Client: How does a small helical binder grip a site where oily aromatic rings sit on loops, among charged side chains and backbone groups seeking hydrogen bonds? The target is a bacterial Activator of Hsp90 ATPase homologue 1/2-like C-terminal domain-containing protein.

Target sequence: MNSFSAEKSIFIEAPAAKVWDALTNPKLIKQYFFGVDVISDWKVGNPILYKGSWEGKSFEDKGTILEMDPEKRMVCDYWSSFSGLPDTPENRQKITYTLTPKEKGSQLQILQENIPTEKAREDSEKNWGIVLEAMKKLLENEN

Starting 81-residue minibinder: NEELREEAEEIEDIARNAEGFLGIARARYALERLERMLEEAIEEGDDEAIVVARRLMRRVRRLLRRLFEEGEEAERRAERQ

Structure prediction before any mutation:
Amino acid sequence: MNSFSAEKSIFIEAPAAKVWDALTNPKLIKQYFFGVDVISDWKVGNPILYKGSWEGKSFEDKGTILEMDPEKRMVCDYWSSFSGLPDTPENRQKITYTLTPKEKGSQLQILQENIPTEKAREDSEKNWGIVLEAMKKLLENEN
Amino acid sequence: NEELREEAEEIEDIARNAEGFLGIARARYALERLERMLEEAIEEGDDEAIVVARRLMRRVRRLLRRLFEEGEEAERRAERQ
Repeated sequence: MNSFSAEKSIFIEAPAAKVWDALTNPKLIKQYFFGVDVISDWKVGNPILYKGSWEGKSFEDKGTILEMDPEKRMVCDYWSSFSGLPDTPENRQKITYTLTPKEKGSQLQILQENIPTEKAREDSEKNWGIVLEAMKKLLENEN
Repeated sequence: NEELREEAEEIEDIARNAEGFLGIARARYALERLERMLEEAIEEGDDEAIVVARRLMRRVRRLLRRLFEEGEEAERRAERQ
């Protein structure tokens, strides 16, 4: 029974196009995602990798892009090398990014599904809060 | 030094709150920034900043080693299945 879900939303005072650029632009991701490199061609069916290294050791999260509707919605599956679970289809989580334009900015919602434990669910919500707040600060400071 | 104080606060938050991929990413990024600050402090001859930066870098390296050891154990666990 491994189907916990985490949800995190944030309102960003920026147009949907700018928020979407931050989700798919390696230069911006590196800034708000703590120096992490992303490798993807952003095409459905193709991989997305988040990577870094330290002293010859690498760390990564990876997935496959399952849906892509620019400026509106992206769905990826997800597995981490630090998960403690083998990388099998049943262990992959699903992350849904939903972007909704609003009168004075944009609402970004993250839904992460198939999380194996309540502890991991709590960690996921906390982690998304940290990342999304960094993105908000980056985009709102750019004017 | 305001930048070093900000990094000290970030390191403390990582130690309390971060695990796994994000914890490693945050810690490595903090270490990169500290390395630049140390180089600048050396170039400027700022002995107090050099001491503080080196102390923070030692703390971050210990945190990184711990986080990687935890991830390696998780990976070994996954491989046994």

Consultant: It has to cover the rings without stranding polar groups. Every structure and binding effect here is computed rather than measured. Each candidate adds binder mutations to the baseline, the best design so far.

Client: Do Arg61 to Lys and Leu64 to Val make the association less stable?

Consultant: Yes, predicted stability falls. Both helix 3 positions lie against target Trp54. Val64 keeps that contact, but Lys61 only grazes the ring, suggesting poorer coverage.

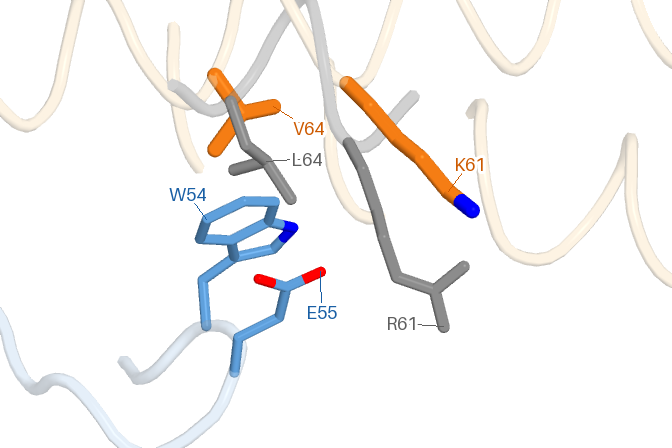
Arg61 to Lys and Leu64 to Val near target Trp54 and Glu55, with old side chains gray, new ones orange and target residues blue. Throughout, dashed lines are the polar contacts of just the one model drawn; the text goes by what most predictions agree on, which may be fewer bonds.

Client: Is the interaction likely to be reinforced by Ala25 to Lys with Phe68 to Gln?

Consultant: No, it is likely to be severely undermined. Ala25 in helix 2 meets target Phe59, while Phe68 in helix 3 covers target Trp54, Lys57 and Phe59. The candidate cannot be placed reliably; these polar replacements plausibly suit the aromatic patch poorly.

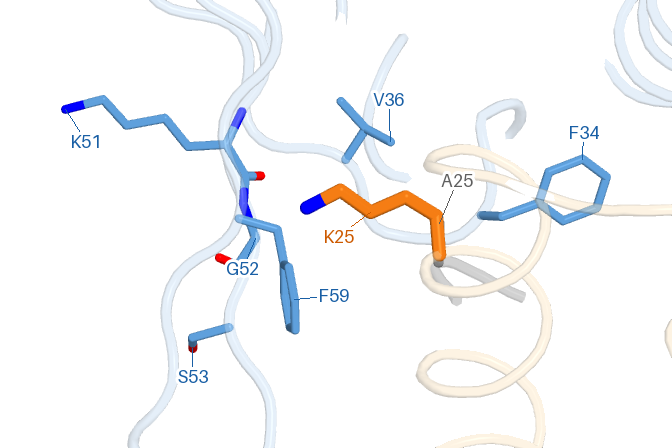
Ala25 to Lys near target Phe34, Val36 and Phe59.

Client: Do Leu22 to Ser and Arg61 to Pro cost us any binding?

Consultant: Yes, much predicted binding is lost. Leu22 in helix 2 normally nestles among target Phe33, Phe34, Asn127 and Val131. No dependable bound arrangement emerges, but serine may underfill that pocket and proline may disrupt helix 3.

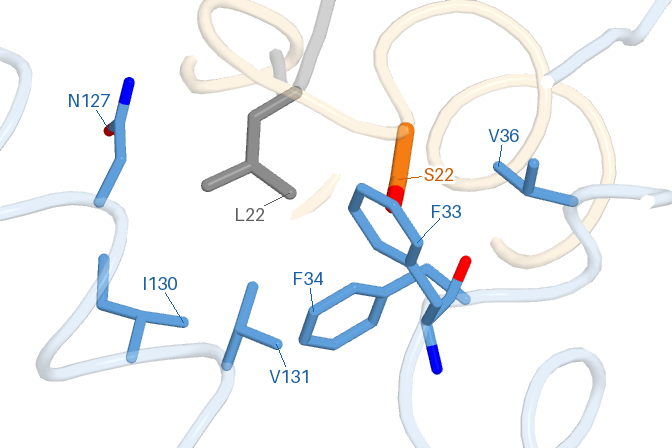
Leu22 to Ser, overlaid on the baseline pose, near target Phe33, Phe34 and Val131.

Client: Does Leu22 to Ala with Leu64 to Val enhance affinity?

Consultant: No, predicted affinity is diminished. Ala22 merely brushes target Asn127, while Val64 still meets target Trp54. Binder Phe21, Ala25 and Arg65 also lose contacts, so the smaller side chains may loosen the wider fit.

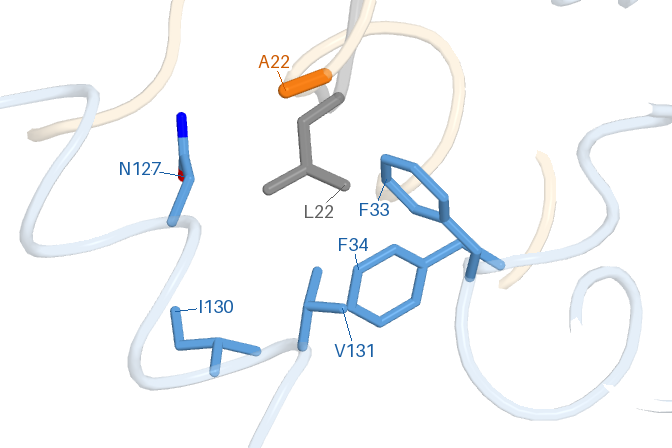
Leu22 to Ala near target Phe33, Phe34 and Asn127.

Client: Can Arg28 to Tyr with Glu72 to Gln out-bind the baseline?

Consultant: No, it is predicted to fall far short. Arg28 in helix 2 hydrogen-bonds to the target's Gly35 backbone and lies against its Trp54 and Phe59; tyrosine keeps only Trp54. In helix 3, Gln72 trades a salt bridge with target Lys57 for a hydrogen bond to the Ser58 backbone. Either loss could matter.

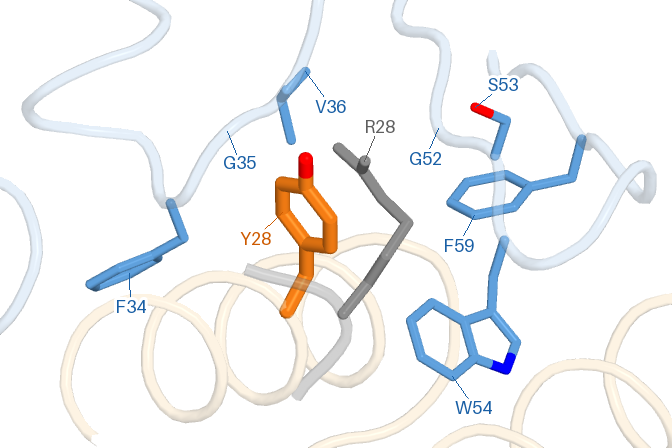
Arg28 to Tyr near target Gly35, Trp54 and Phe59.

Client: How would Arg65 to Ile and Phe68 to Asp change engagement?

Consultant: They greatly weaken modelled engagement, leaving the binder's placement uncertain. Both original residues rest on target Trp54 from helix 3. Burying aspartate's charge among aromatic rings is probably costly, though its effect is not isolated.

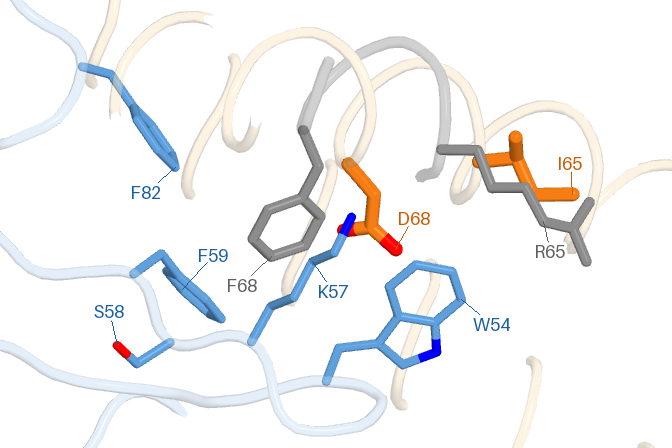
Arg65 to Ile and Phe68 to Asp, overlaid on the baseline pose, near target Trp54 and Phe59.

Client: Do Asn17 to Glu and Arg28 to Leu destabilize the association?

Consultant: No, computed stability is about the same, so the baseline stays. Leu28 keeps target Trp54 but gives up Phe59 and the backbone hydrogen bond. Glu17 in helix 1 turns a glancing contact with target Lys126 into a salt bridge, which may compensate.

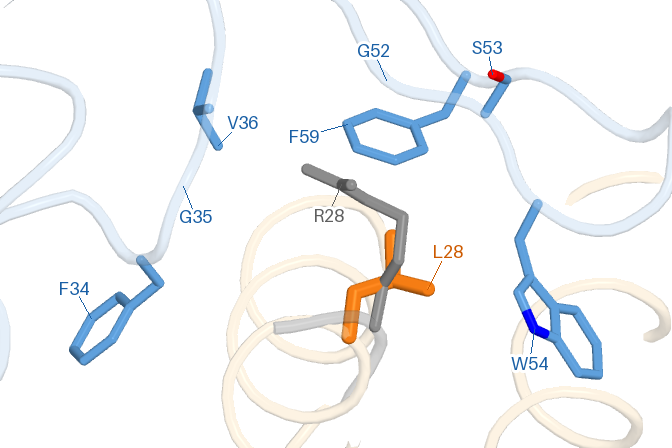
Arg28 to Leu near target Gly35, Trp54 and Phe59.

Client: Are Glu19 to Lys and Glu75 to Ala likely to reinforce the interaction?

Consultant: Yes, reinforcement is predicted, and both enter the baseline. Loop residue Glu19 pairs with target Lys119 but sits near the negative Asp123; Lys19 has no lasting partner here. Position 75 in helix 3 skims target Ser81 either way. Relieved repulsion may help, as may a new hydrogen bond from binder Arg28 to the target's Phe34 backbone.

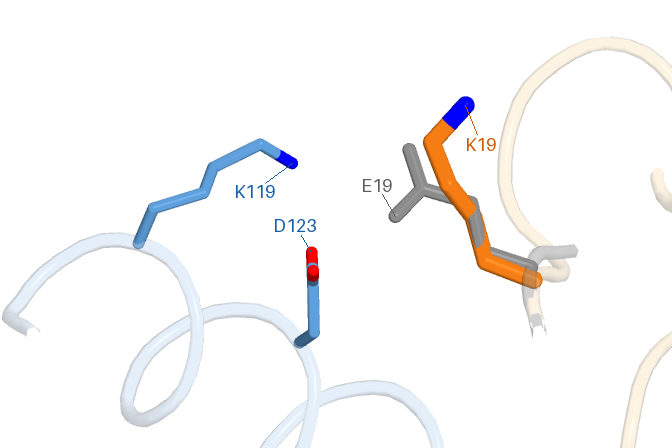
Glu19 to Lys near target Lys119 and Asp123.

Client: Is there a binding cost to Arg16 to Glu with Val51 to Glu?

Consultant: Yes, predicted binding drops. Neither position, in helices 1 and 3 respectively, holds the target before or after. Binder Arg28 loses its bond to target Phe34, suggesting an indirect effect.

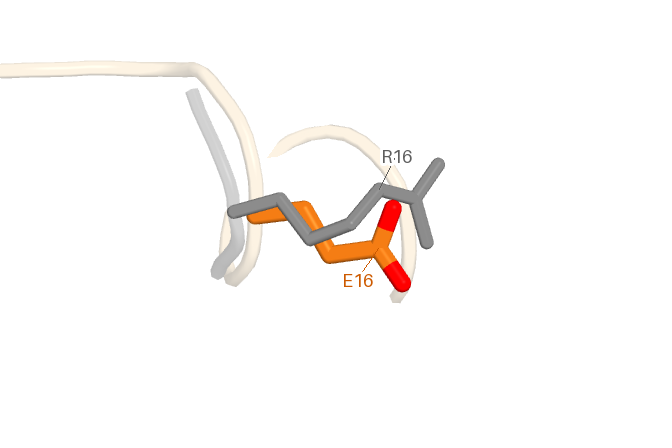
Arg16 to Glu, with no target residue close enough to draw.

Client: Does Glu7 to Leu with Val60 to Ala show enhanced affinity?

Consultant: Yes, computed affinity is enhanced, and both carry forward. These positions in helices 1 and 3 make no persistent target contact in either form, and some packing elsewhere disappears. The contacts do not explain the gain.

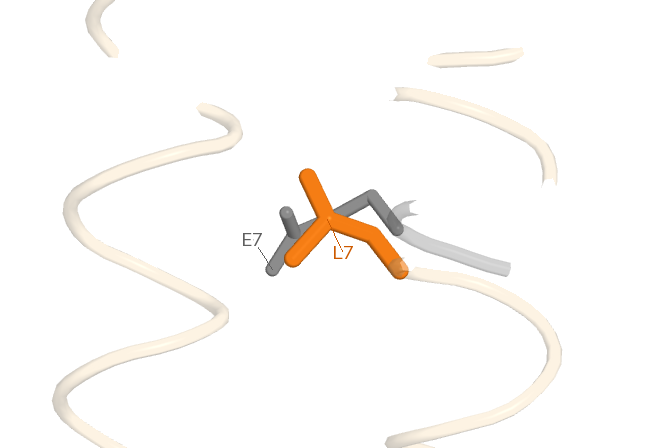
Glu7 to Leu, with no target residue nearby.

Client: Can Glu10 to Leu with Leu64 to Lys out-bind the baseline?

Consultant: No, it falls far short in the prediction. Position 10 in helix 1 loses a faint contact with target Phe34. Lys64 leaves target Trp54, as does binder Arg28, so uncovering that ring is a plausible cause.

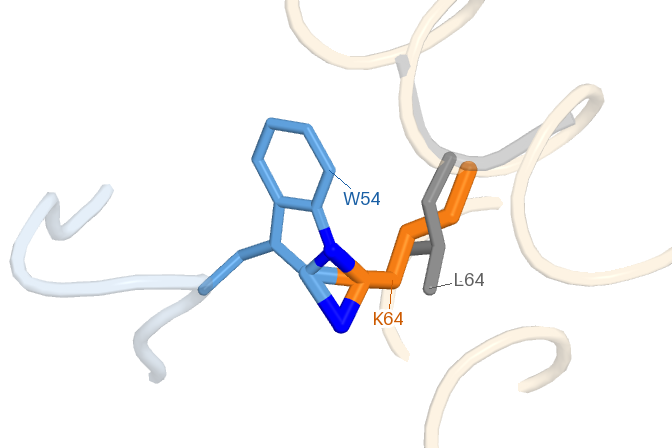
Leu64 to Lys near target Trp54.

Client: What would Arg28 to Ser and Glu72 to Trp do to engagement?

Consultant: They sharply weaken predicted engagement. In this baseline, Arg28 bonds to the target backbone at Phe34, Gly35 and Ser53; serine loses those bonds and scarcely reaches Trp54. Trp72 finds target Phe82 but sacrifices the Lys57 salt bridge. The new packing apparently cannot repay the losses.

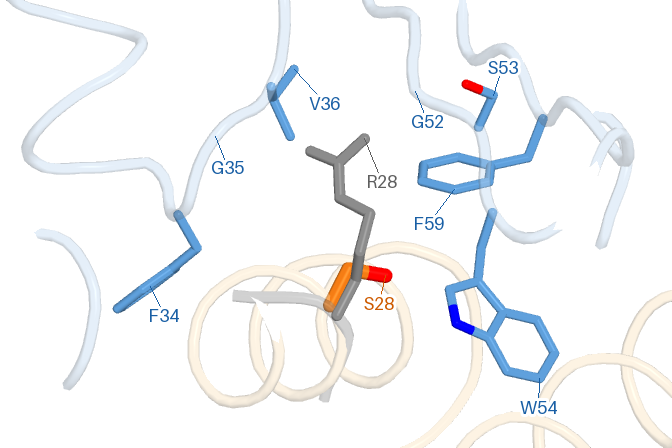
Arg28 to Ser near target Phe34, Gly35, Ser53 and Trp54.

Client: Do Tyr29 to Asn and Phe68 to Ile make the complex less stable?

Consultant: No, expected stability is similar, and neither is kept. Asn29 in helix 2 still meets target Phe34. Ile68 loses target Lys57 but retains Trp54 and Phe59, suggesting that a hydrophobic side chain can serve without a ring.

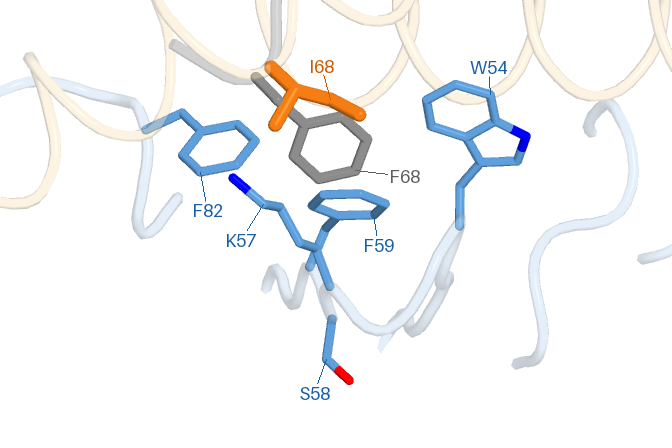
Phe68 to Ile near target Trp54, Lys57 and Phe59.

Client: Should we expect Glu12 to Asp and Ala18 to Gly to reinforce the interaction?

Consultant: Yes, it is reinforced in the model, and both join the baseline. Position 12 in helix 1 and position 18 in the following loop lack stable target contacts before and after. Glycine might ease the turn, but the contacts offer no explanation.

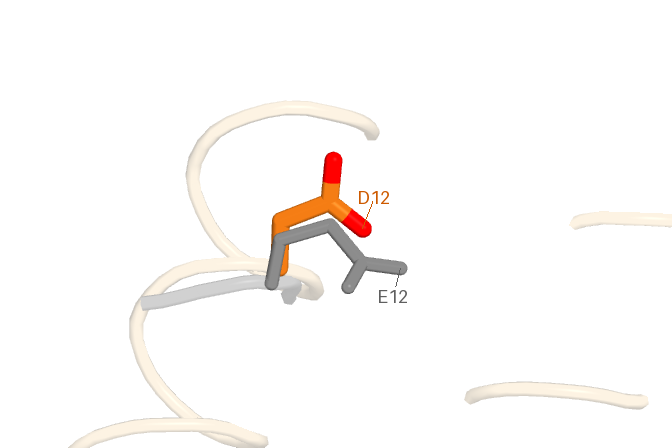
Glu12 to Asp, with no target residue in range.

Client: Do Leu22 to Phe and Leu31 to Lys cost us anything?

Consultant: No, predicted binding holds, and the baseline stands. Phe22 keeps leucine's partners and adds target Ile130. Lys31 in helix 2 largely withdraws from target Trp54, while binder Arg61 gains a salt bridge to target Glu55. These changes may cancel.

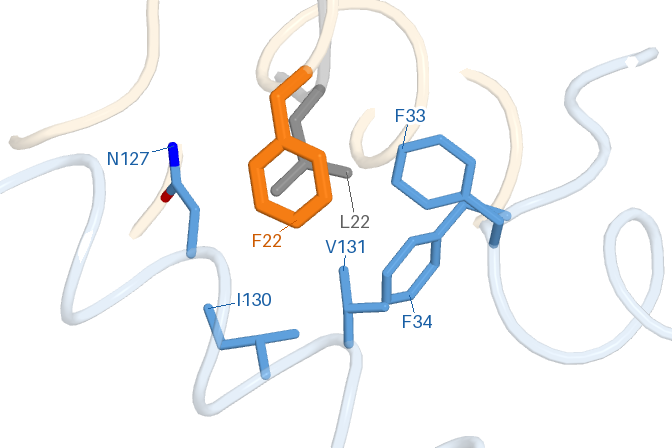
Leu22 to Phe near target Phe33, Phe34 and Ile130.

Client: Does Leu22 to Trp with Asp47 to Glu enhance affinity over the baseline?

Consultant: No, modelled affinity is comparable, so neither is adopted. Trp22 retains the pocket contacts and adds target Trp128, while position 47 in helix 3 stays off the interface. Extra bulk seems tolerated without clear benefit.

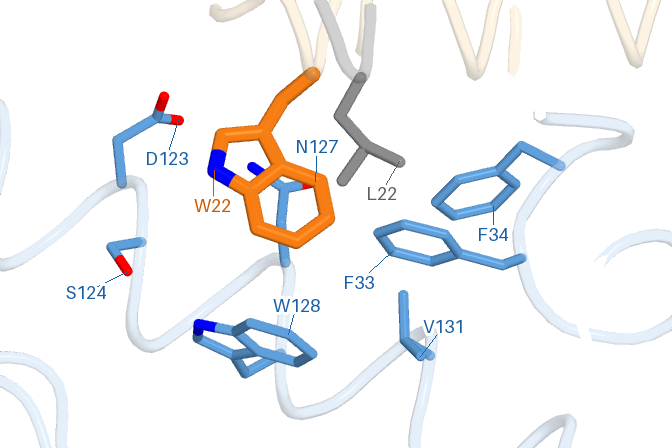
Leu22 to Trp near target Phe33, Phe34 and Trp128.

Client: Can Leu22 to Lys with Arg61 to Ala out-bind the baseline?

Consultant: No, it is expected to fall short. Lys22 keeps target Phe33 and Asn127 but loses Phe34 and Val131, and Ala61 hardly reaches target Trp54. Both charge in an oily pocket and reduced ring coverage could contribute.

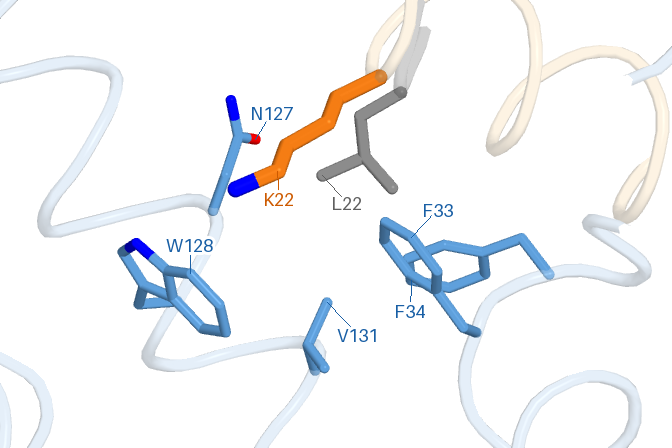
Leu22 to Lys near target Phe33, Asn127 and Val131.

Client: Which design comes out best overall?

Consultant: The one carrying Glu7 to Leu, Glu12 to Asp, Ala18 to Gly, Glu19 to Lys, Val60 to Ala and Glu75 to Ala. It is predicted to bind far better than the start, with a confidently modelled interface.

Its sequence: NEELRELAEEIDDIARNGKGFLGIARARYALERLERMLEEAIEEGDDEAIVVARRLMRRARRLLRRLFEEGEEAARRAERQ

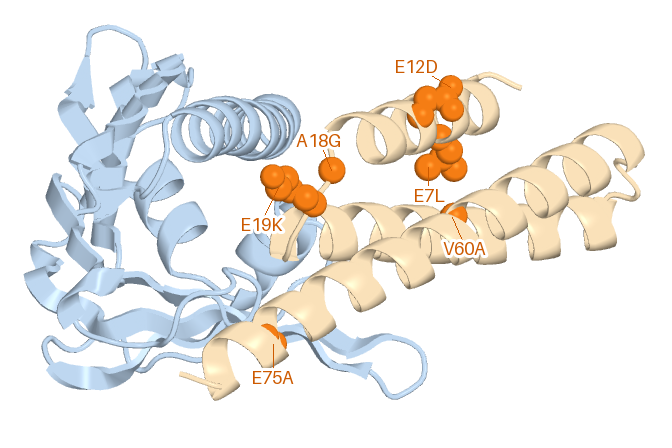
The final complex, with the target pale blue, the binder pale orange and mutated side chains as orange spheres.

Client: So what does this target want from a binder?

Consultant: The predictions favor hydrophobic coverage from helices 2 and 3. Position 22 suits leucine or an aromatic against target Phe33 and Phe34. Position 68 suits phenylalanine or isoleucine against target Trp54 and Phe59, with binder Leu64 and Arg61 also covering Trp54. Binder Phe21 packs broadly, though no candidate tests it.

Among polar contacts, they favor keeping Arg28 for the target backbone, although leucine is tolerated alongside Glu17, and Glu72 for target Lys57. Lysine suits position 19, forming a salt bridge with target Asp123 in the final model.

Because mutations come in pairs, these individual preferences remain inferences. The predicted gains come from the rim and beyond, with the central residues left intact. Avoid small or charged residues at 22, polar ones at 68, valine or lysine at 64, proline at 61, and giving up Arg28 and Glu72 together.